# Mutating an antibody Fv against acylphosphatase

The target is acylphosphatase from an Armatimonadota bacterium: MSSIIYRATIVVIGRVQGVGFRYWTVAEVHALRLPVTGTVRNQADGSVEVVAESADRSAIEQLLARLATGPGLARVDAVHPIYESSVERRYTDFKVSF

The starting Fv, numbered sequentially along each chain: VH: EVKLQESGAELVKPGASVKLSCKASGYTFTKYYMDWVKQRPGQGLEWIGNIYPKKGLTNYNEKFKNKATLTVDTSSSTAYMQLSSLTSDDSAVYYCARGPQIVSLGLAYYMDFWGQGTSVTVSS VL: DIVMTQSQKFMSTSVGDRVSITCKASQNVNNRVSWYQQKPGKSPKPLIYWASNRATGVPDRFTGSRSGTDFTLTISNVQSEDLADYFCEQGFFGSLTFGAGTKLELK

The two are predicted to dock like this:
């Protein structure tokens, strides 16, 4: 049977657009083999939004910790997660969305 | 010196609302979460929620989602909590507490400085 | 809905003793457990974060440890100023819950 799915909607604030942040995020999820699905996108206010879903809350925490660092050209000023428990899975992979 | 100065004690009637305040000083208000905690006599501590002051983004304990509303006024470095539809179960001391630095949320989540507490008494 | 259980509400001790206060999480919370001290009429004060790290200004007689979902606050060489309520708190995945507290008293 399906596991309980957790979601975090994470707003990353700083100099985070135009620095490769979105594709770096996808690469980090794959390189760390995180069991996380979702998306990453730029927002109109200059922030980056990451949506992360997993049955493994620790995988979402690991991704959150990486987002606080960001790629080399980024300056991350804040990382704000909004947590939800027991959601219906919305995503089947992890990729950039526009 | 970091200080969190909470508003004074409230005596209110059932069904009313109350708005508590927490004025912060001694640090950059917008770089830290502000948390709110309830303590009933003899019943320990309950986390109500937190707010990121710069964006007004909130997280709530599900138990308090329809009871508490967290807001801020960044120009005065003041956090607010409104409690609605008051009952005797809402009689408690309410603390504001400085949560983690926003960049550090997932790394070290604890409340390092606390206000003195605001007593709310709901009387029939 | 993570429950933090402090099974002992009261513990009696003498100055100079070593005491251990326990807290059990109802599920895996990683190391995201903190300990707070609260004296009568005062606000809580942080002692330990992430299971075993002392908060700023906390004497080294306070130590924290973890074994799975079991967390322990140990006070060595208890002083009279250590007589207080002690609460554990978990902060895993954005949901914070507190234990019911343990009151440390003199014999």
């Amino acid at each position: 049977m399906s596991s309980i799915i957790y979601r975090a909607t994470i707003v990353v604030i700083g100099r985070v657009q135009g620095v490769g942040f979105r594709y770096w995020t996808v690469a980090e999820v794959h390189a760390l083999r995180l069991p996380v699905t979702g998306t990453v996108r730029n927002q109109a206010d200059g922030s980056v939004e990451v949506v992360a879903e997993s049955a493994d809350r620790s995988a979402i925490e690991q991704l959150l910790a990486r987002l606080a660092t960001g790629p080399g050209l980024a300056r991350v000023d804040a990382v704000h997660p909004i947590y939800e428990s027991s959601v219906e899975r919305r995503y089947t992979d992890f990729k950039v969305s526009f | 010196e970091v200080k969190l100065q909470e508003s004074g004690a409230e005596l209110v009637k059932p069904g009313a609302s109350v708005k508590l305040s927490c004025k912060a000083s001694g640090y950059t208000f917008t770089k830290y979460y502000m948390d709110w905690v309830k303590q009933r006599p003899g019943q320990g501590l309950e986390w109500i929620g937190n707010i990121y002051p710069k964006k007004g983004l909130t997280n709530y304990n599900e138990k308090f989602k329809n009871k508490a509303t967290l807001t801020v006024d960044t120009s005065s470095s003041t956090a607010y909590m409104q409690l609605s539809s008051l009952t005797s179960d809402d009689s408690a001391v309410y603390y504001c507490a400085r949560g983690p630095q926003i960049v550090s949320l997932g790394l070290a989540y604890y409340m390092d400085f606390w206000g003195q507490g605001t007593s709310v008494t709901v009387s029939s | 809905d993570i429950v933090m259980t402090q099974s002992q509400k009261f513990m009696s001790t003498s100055v100079g003793d070593r005491v251990s206060i326990t807290c059990k999480a109802s599920q895996n919370v990683n190391n995201r457990v903190s300990w707070y001290q609260q004296k009568p009429g005062k606000s809580p004060k942080p002692l330990i974060y992430w299971a075993s790290n002392r908060a700023t200004g906390v004497p080294d007689r306070f130590t924290g440890s973890r074994s799975g979902t079991d967390f322990t606050l140990t006070i060595s060489n208890v002083q009279s100023e250590d007589l207080a309520d002690y609460f554990c708190e978990q902060g895993f995945f954005g949901s914070l819950t507190f234990g019911a507290g343990t009151k440390l008293e003199l014999k």

None of these antibodies has been made or assayed, so every structure and outcome is a prediction.

## Phenylalanine in place of VH Tyr33

VH Tyr33, in CDR-H1, rests against the target's His80 and hydrogen-bonds to it. With phenylalanine here, predicted affinity falls. The mutant cannot be placed reliably on the target, but phenylalanine lacks only the hydroxyl, which suggests that the hydrogen bond matters.

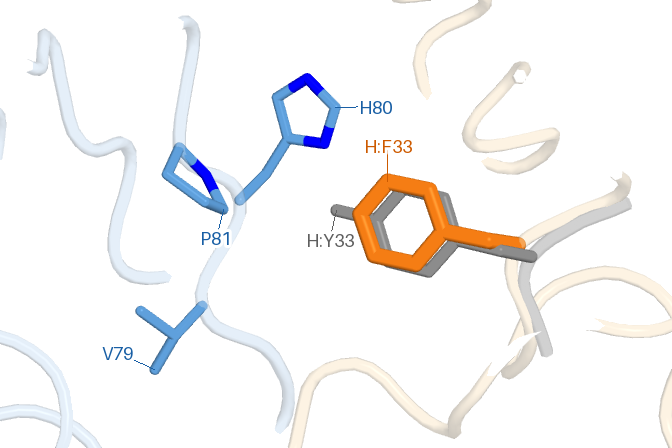
Phenylalanine (orange) in place of VH Tyr33 (gray), overlaid on the baseline pose beside target Val79, His80 and Pro81 (blue). In every panel, a dashed line is a polar contact in that particular model; some don't hold up in repeat predictions, and the text doesn't count them.

## Aspartate in place of VH Tyr33

Aspartate trades the same ring against target His80 for a short, acidic side chain. Predicted affinity rises, and this mutant becomes the baseline.

VH Asp33 hydrogen-bonds to His80 without packing against it, so a polar partner for the histidine seems more useful than a ring. Shifts nearby may also contribute: VH Leu57 gains target Val11 and Ile82, and VH Asn59 bonds to the backbone of target Tyr83. Meanwhile, VH Tyr52 and Leu105 lose target Ala78 and Pro81, respectively.

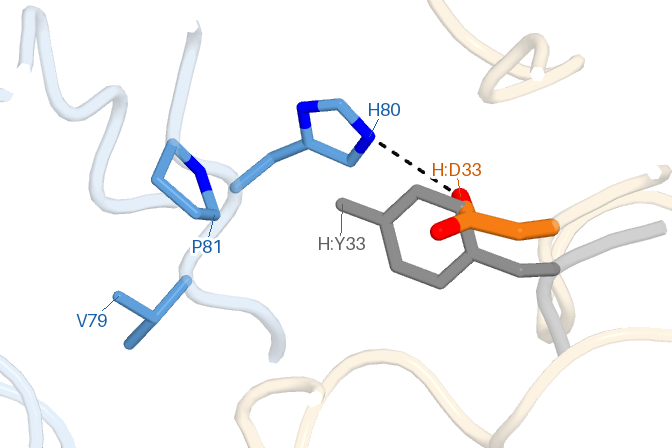
Aspartate in place of VH Tyr33, with target Val79, His80 and Pro81.

## Phenylalanine in place of VH Tyr52

In CDR-H2, VH Tyr52 lies against target Ile13 and His80. Phenylalanine leaves predicted affinity about level, so tyrosine stays. The new ring touches both residues too, implying that the hydroxyl adds little here.

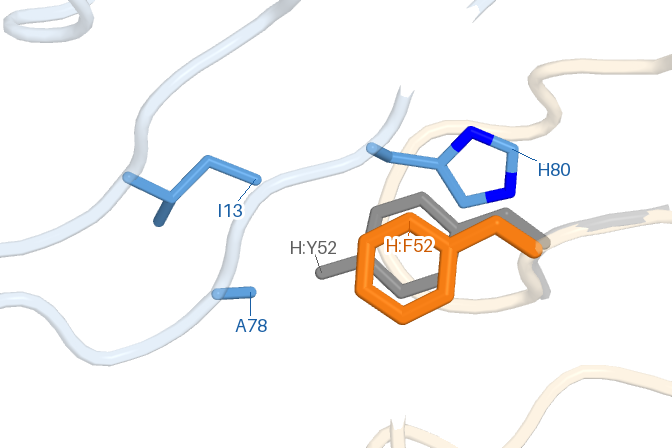
Phenylalanine in place of VH Tyr52, with target Ile13, Ala78 and His80.

## Aspartate in place of VL Asn30

VL Asn30, in CDR-L1, only grazes target Glu61. By the model, the aspartate mutant is about as likely to bind, and it is not kept. Aspartate finds no lasting contact, as might be expected at the interface's edge. Target Glu61 loses its salt bridge to VL Arg32 but gains packing from VL Phe93, changes that may offset each other.

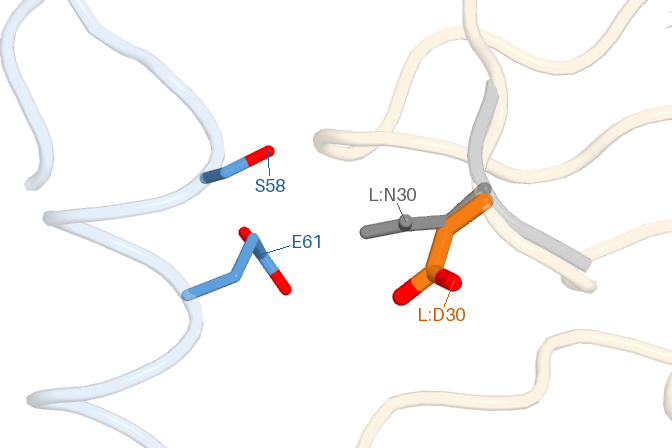
Aspartate in place of VL Asn30, with target Ser58 and Glu61.

## Tyrosine in place of VH Lys55

VH Lys55, in CDR-H2, leans on target Ile13 and forms a salt bridge with target Asp45. Tyrosine is expected to reduce affinity. It still touches Ile13, but the salt bridge disappears and VH Tyr52 loses its own Ile13 contact. A neutral ring probably cannot make up for the missing charge pair.

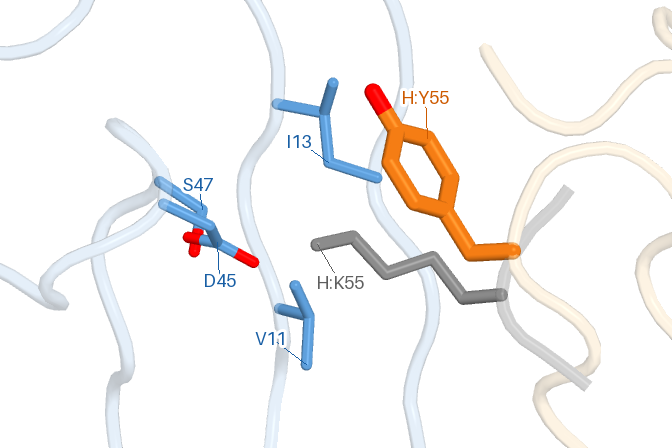
Tyrosine in place of VH Lys55, with target Ile13 and Asp45.

## Leucine in place of VL Phe92

VL Phe92, in CDR-L3, presses against Arg57 and Glu61 on a target helix. With leucine, predicted affinity falls sharply. No dependable pose emerges, so the reason is a guess: a broad, flat ring may cover those long side chains better than a branched group can.

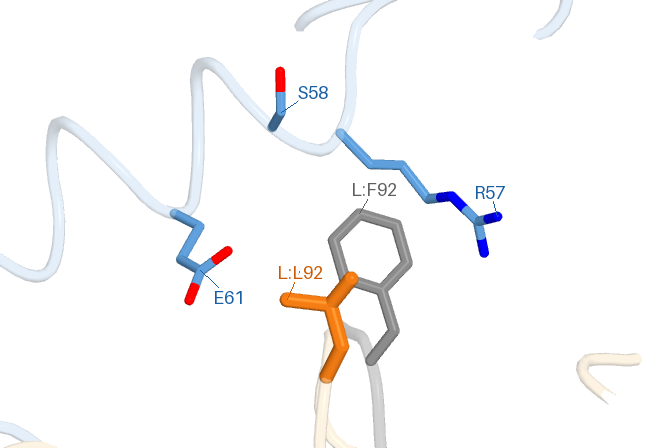
Leucine in place of VL Phe92, with target Arg57, Ser58 and Glu61.

## Aspartate in place of VH Asn59

VH Asn59, in CDR-H2, hydrogen-bonds to the target backbone at Pro81 and Tyr83. The similarly shaped aspartate makes the antibody far less likely to bind, by the model, and leaves its placement uncertain. An amide can donate a hydrogen bond to a backbone carbonyl while a carboxylate cannot, which may explain the loss.

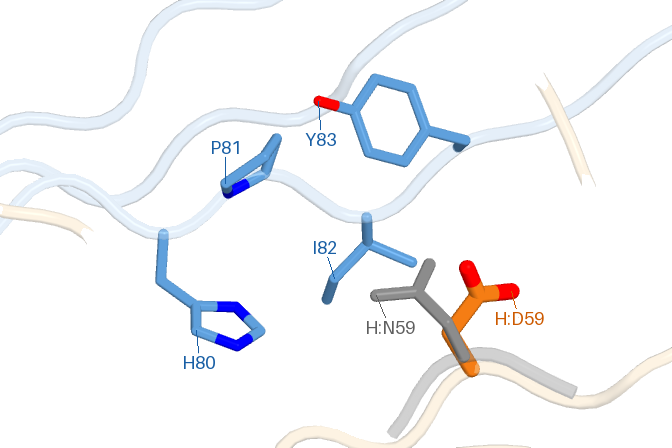
Aspartate in place of VH Asn59, overlaid on the baseline pose beside target Pro81 and Tyr83.

## Histidine in place of VH Lys55

Histidine replaces the lysine that reaches target Ile13 and Asp45, and predicted affinity falls. The Ile13 contact survives, but the salt bridge goes, as does the contact between VH Leu107 and target Glu61. Histidine is shorter than lysine and mostly uncharged at neutral pH, so, like tyrosine, it points to the value of a positive charge near Asp45.

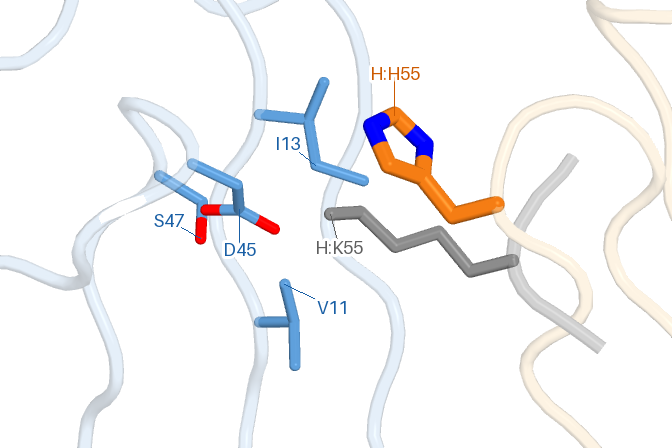
Histidine in place of VH Lys55, with target Ile13 and Asp45.

## Valine in place of VH Tyr52

Valine puts a small, branched group where the tyrosine ring spans target Ile13 and His80. This mutant is less likely to bind, by the model. Valine reaches only His80, and VH Leu57 loses target Val11. Since phenylalanine is tolerated, the ring's reach appears to be what counts.

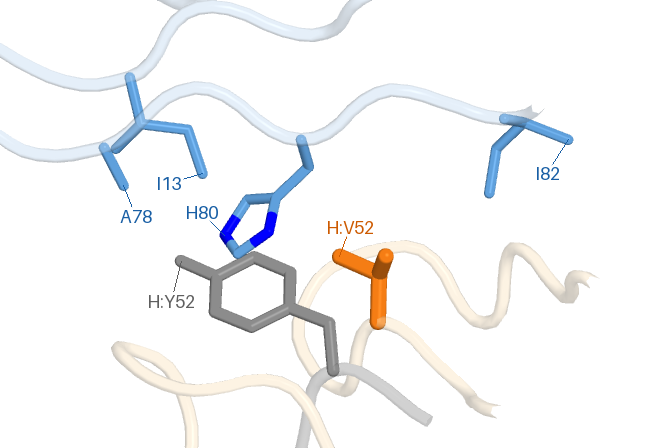
Valine in place of VH Tyr52, with target Ile13 and His80.

## Isoleucine in place of VH Asn59

Isoleucine substitutes a hydrocarbon for the amide that bonds to the backbone of target Pro81 and Tyr83. Predicted affinity falls steeply, and the model settles on no trustworthy pose. Isoleucine's side chain cannot hydrogen-bond at all, so this result and the aspartate one both suggest a need for the amide.

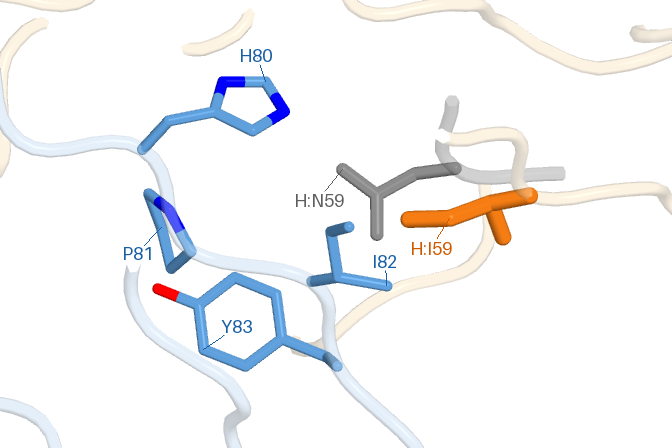
Isoleucine in place of VH Asn59, with target Pro81 and Tyr83.

## Glycine in place of VL Phe92

Glycine removes the whole side chain that covers target Arg57 and Glu61. The mutation is expected to reduce affinity greatly. The complex is too uncertain for its contacts to be read, but loss of the ring is the likely cause, as with leucine. Glycine may also loosen the loop.

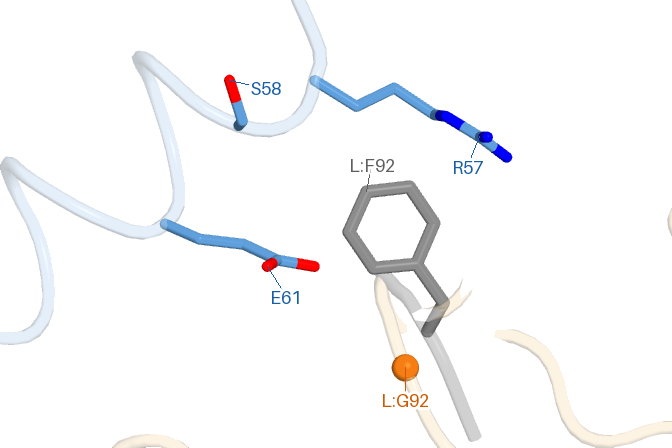
Glycine in place of VL Phe92, with target Arg57, Ser58 and Glu61.

## Asparagine in place of VH Leu57

VH Leu57, in CDR-H2, sits on Val11, His80 and Ile82 of the target's strands. With asparagine, similar in size but polar, predicted affinity falls. Only the Ile82 contact remains, probably because an amide is a poor match for this largely nonpolar patch.

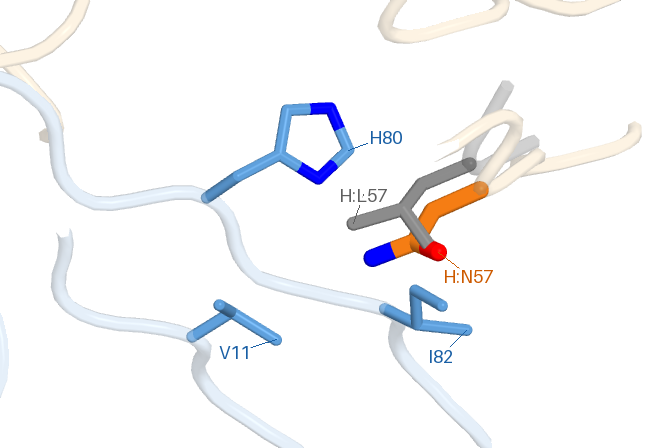
Asparagine in place of VH Leu57, with target Val11, His80 and Ile82.

## Leucine in place of VL Phe93

VL Phe93, in CDR-L3, nestles among target Tyr6, Arg57, Ile60 and Tyr83. By the model, the leucine mutant is less likely to bind. Leucine keeps three of those partners and adds target Glu61, but misses Tyr6. An aromatic ring may fill this tyrosine-lined site more fully.

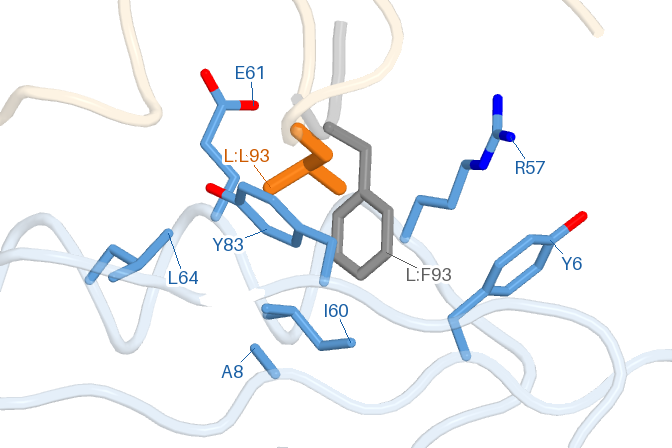
Leucine in place of VL Phe93, with target Tyr6, Arg57, Ile60 and Tyr83.

## Lysine in place of VH Leu57

Lysine brings a charge to where leucine meets target Val11, His80 and Ile82. Predicted affinity falls a long way, and no reliable pose is found. Burying a charge on this patch would plausibly cost even more than burying asparagine's neutral amide.

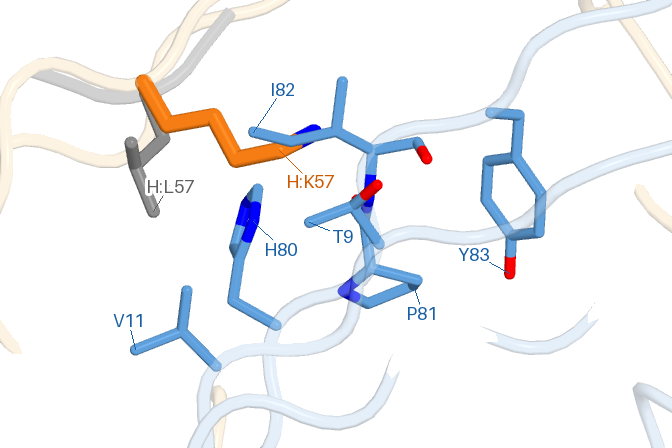
Lysine in place of VH Leu57, overlaid on the baseline pose beside target Val11, His80 and Ile82.

## Valine in place of VH Leu107

VH Leu107, in CDR-H3, touches target Glu61. Shortening it to valine leaves predicted affinity essentially unchanged, and leucine stays. Valine makes the same contact, so the extra length seems unimportant in this baseline.

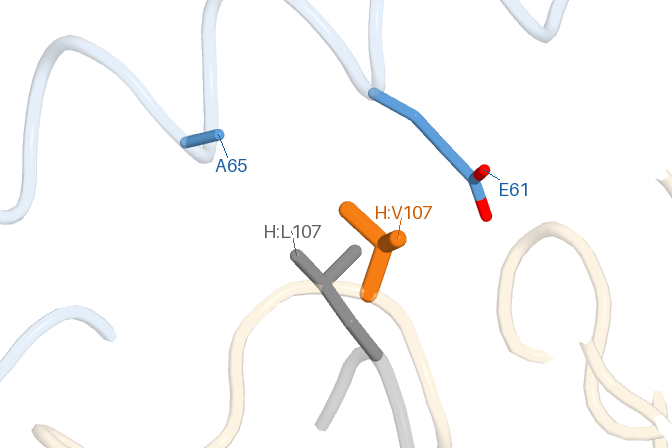
Valine in place of VH Leu107, with target Glu61 and Ala65.

## Leucine in place of VH Pro100

VH Pro100, in CDR-H3, has no persistent contact with the target. Leucine here is expected to enhance affinity greatly, and the mutant, which also carries VH Asp33, becomes the baseline.

Leucine makes no persistent contact either, but other residues change partners. VH Gln101 gains a hydrogen bond to the backbone of target Val79, while VH Ile102 stops packing against that valine. VH Val103 moves from target Asp77 to Ala68, and VH Lys55 picks up target Val11. Proline restricts backbone geometry, so replacing it may let the loop settle into a better fit.

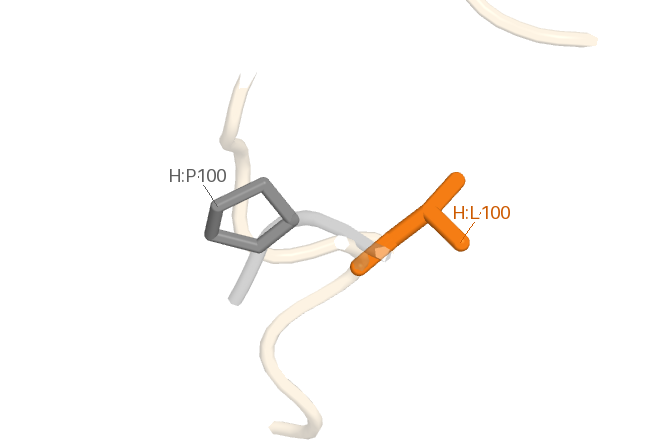
Leucine in place of VH Pro100, with no target residue near enough to draw.

## Tyrosine in place of VL Phe93

Tyrosine adds a hydroxyl to the ring lying among target Tyr6, Arg57, Ile60 and Tyr83, at a position whose backbone bonds to target Glu61. Predicted affinity holds about steady against the new baseline, so phenylalanine stays.

Tyrosine preserves those contacts and adds hydrogen bonds to the backbone of target Arg7 and Glu84, while VH Val103 gains target Val76. The contacts do not explain the flat result; perhaps the new bonds only repay the cost of stripping water from the hydroxyl.

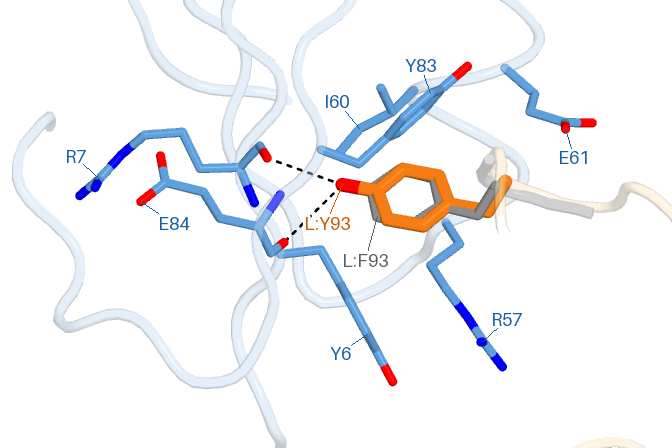
Tyrosine in place of VL Phe93, with target Tyr6, Arg7, Tyr83 and Glu84.

## The design with VH Asp33 and Leu100

The best design carries aspartate in place of VH Tyr33 and leucine in place of VH Pro100. By the model, it is far more likely to bind than the starting Fv, and its interface is predicted with confidence.

Its sequence: VH: EVKLQESGAELVKPGASVKLSCKASGYTFTKYDMDWVKQRPGQGLEWIGNIYPKKGLTNYNEKFKNKATLTVDTSSSTAYMQLSSLTSDDSAVYYCARGLQIVSLGLAYYMDFWGQGTSVTVSS VL: DIVMTQSQKFMSTSVGDRVSITCKASQNVNNRVSWYQQKPGKSPKPLIYWASNRATGVPDRFTGSRSGTDFTLTISNVQSEDLADYFCEQGFFGSLTFGAGTKLELK

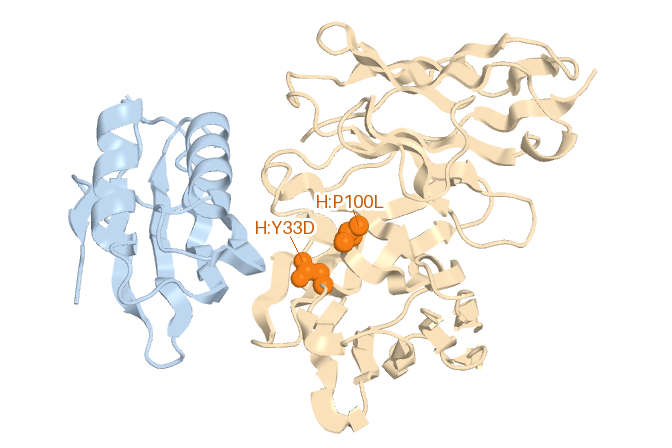
The final complex, with the target pale blue, the binder pale orange and the mutated side chains as orange spheres.

## What this target wants from a binder

Along the target's strands, the predictions favor aspartate at VH 33 to bond with His80, an aromatic ring at VH 52 to span Ile13 and His80, and nonpolar leucine at VH 57 over Val11 and Ile82. They also favor lysine at VH 55 for target Asp45, and asparagine at VH 59 for the target backbone.

Around the target's helix, they favor rings in CDR-L3: phenylalanine at VL 92, and phenylalanine or tyrosine at VL 93. VL Gln27 and Arg32 add polar contacts with target Arg57 and Glu61, though no mutant tests them. In CDR-H3, leucine is preferred to proline at VH 100, apparently through its effect on neighboring residues.

The largest predicted losses come from removing the VL 92 ring, replacing the VH 59 amide or putting lysine at VH 57. The predictions also argue against losing the VH 55 charge or the VH 33 hydrogen bond, and against trading the rings at VH 52 and VL 93 for smaller side chains.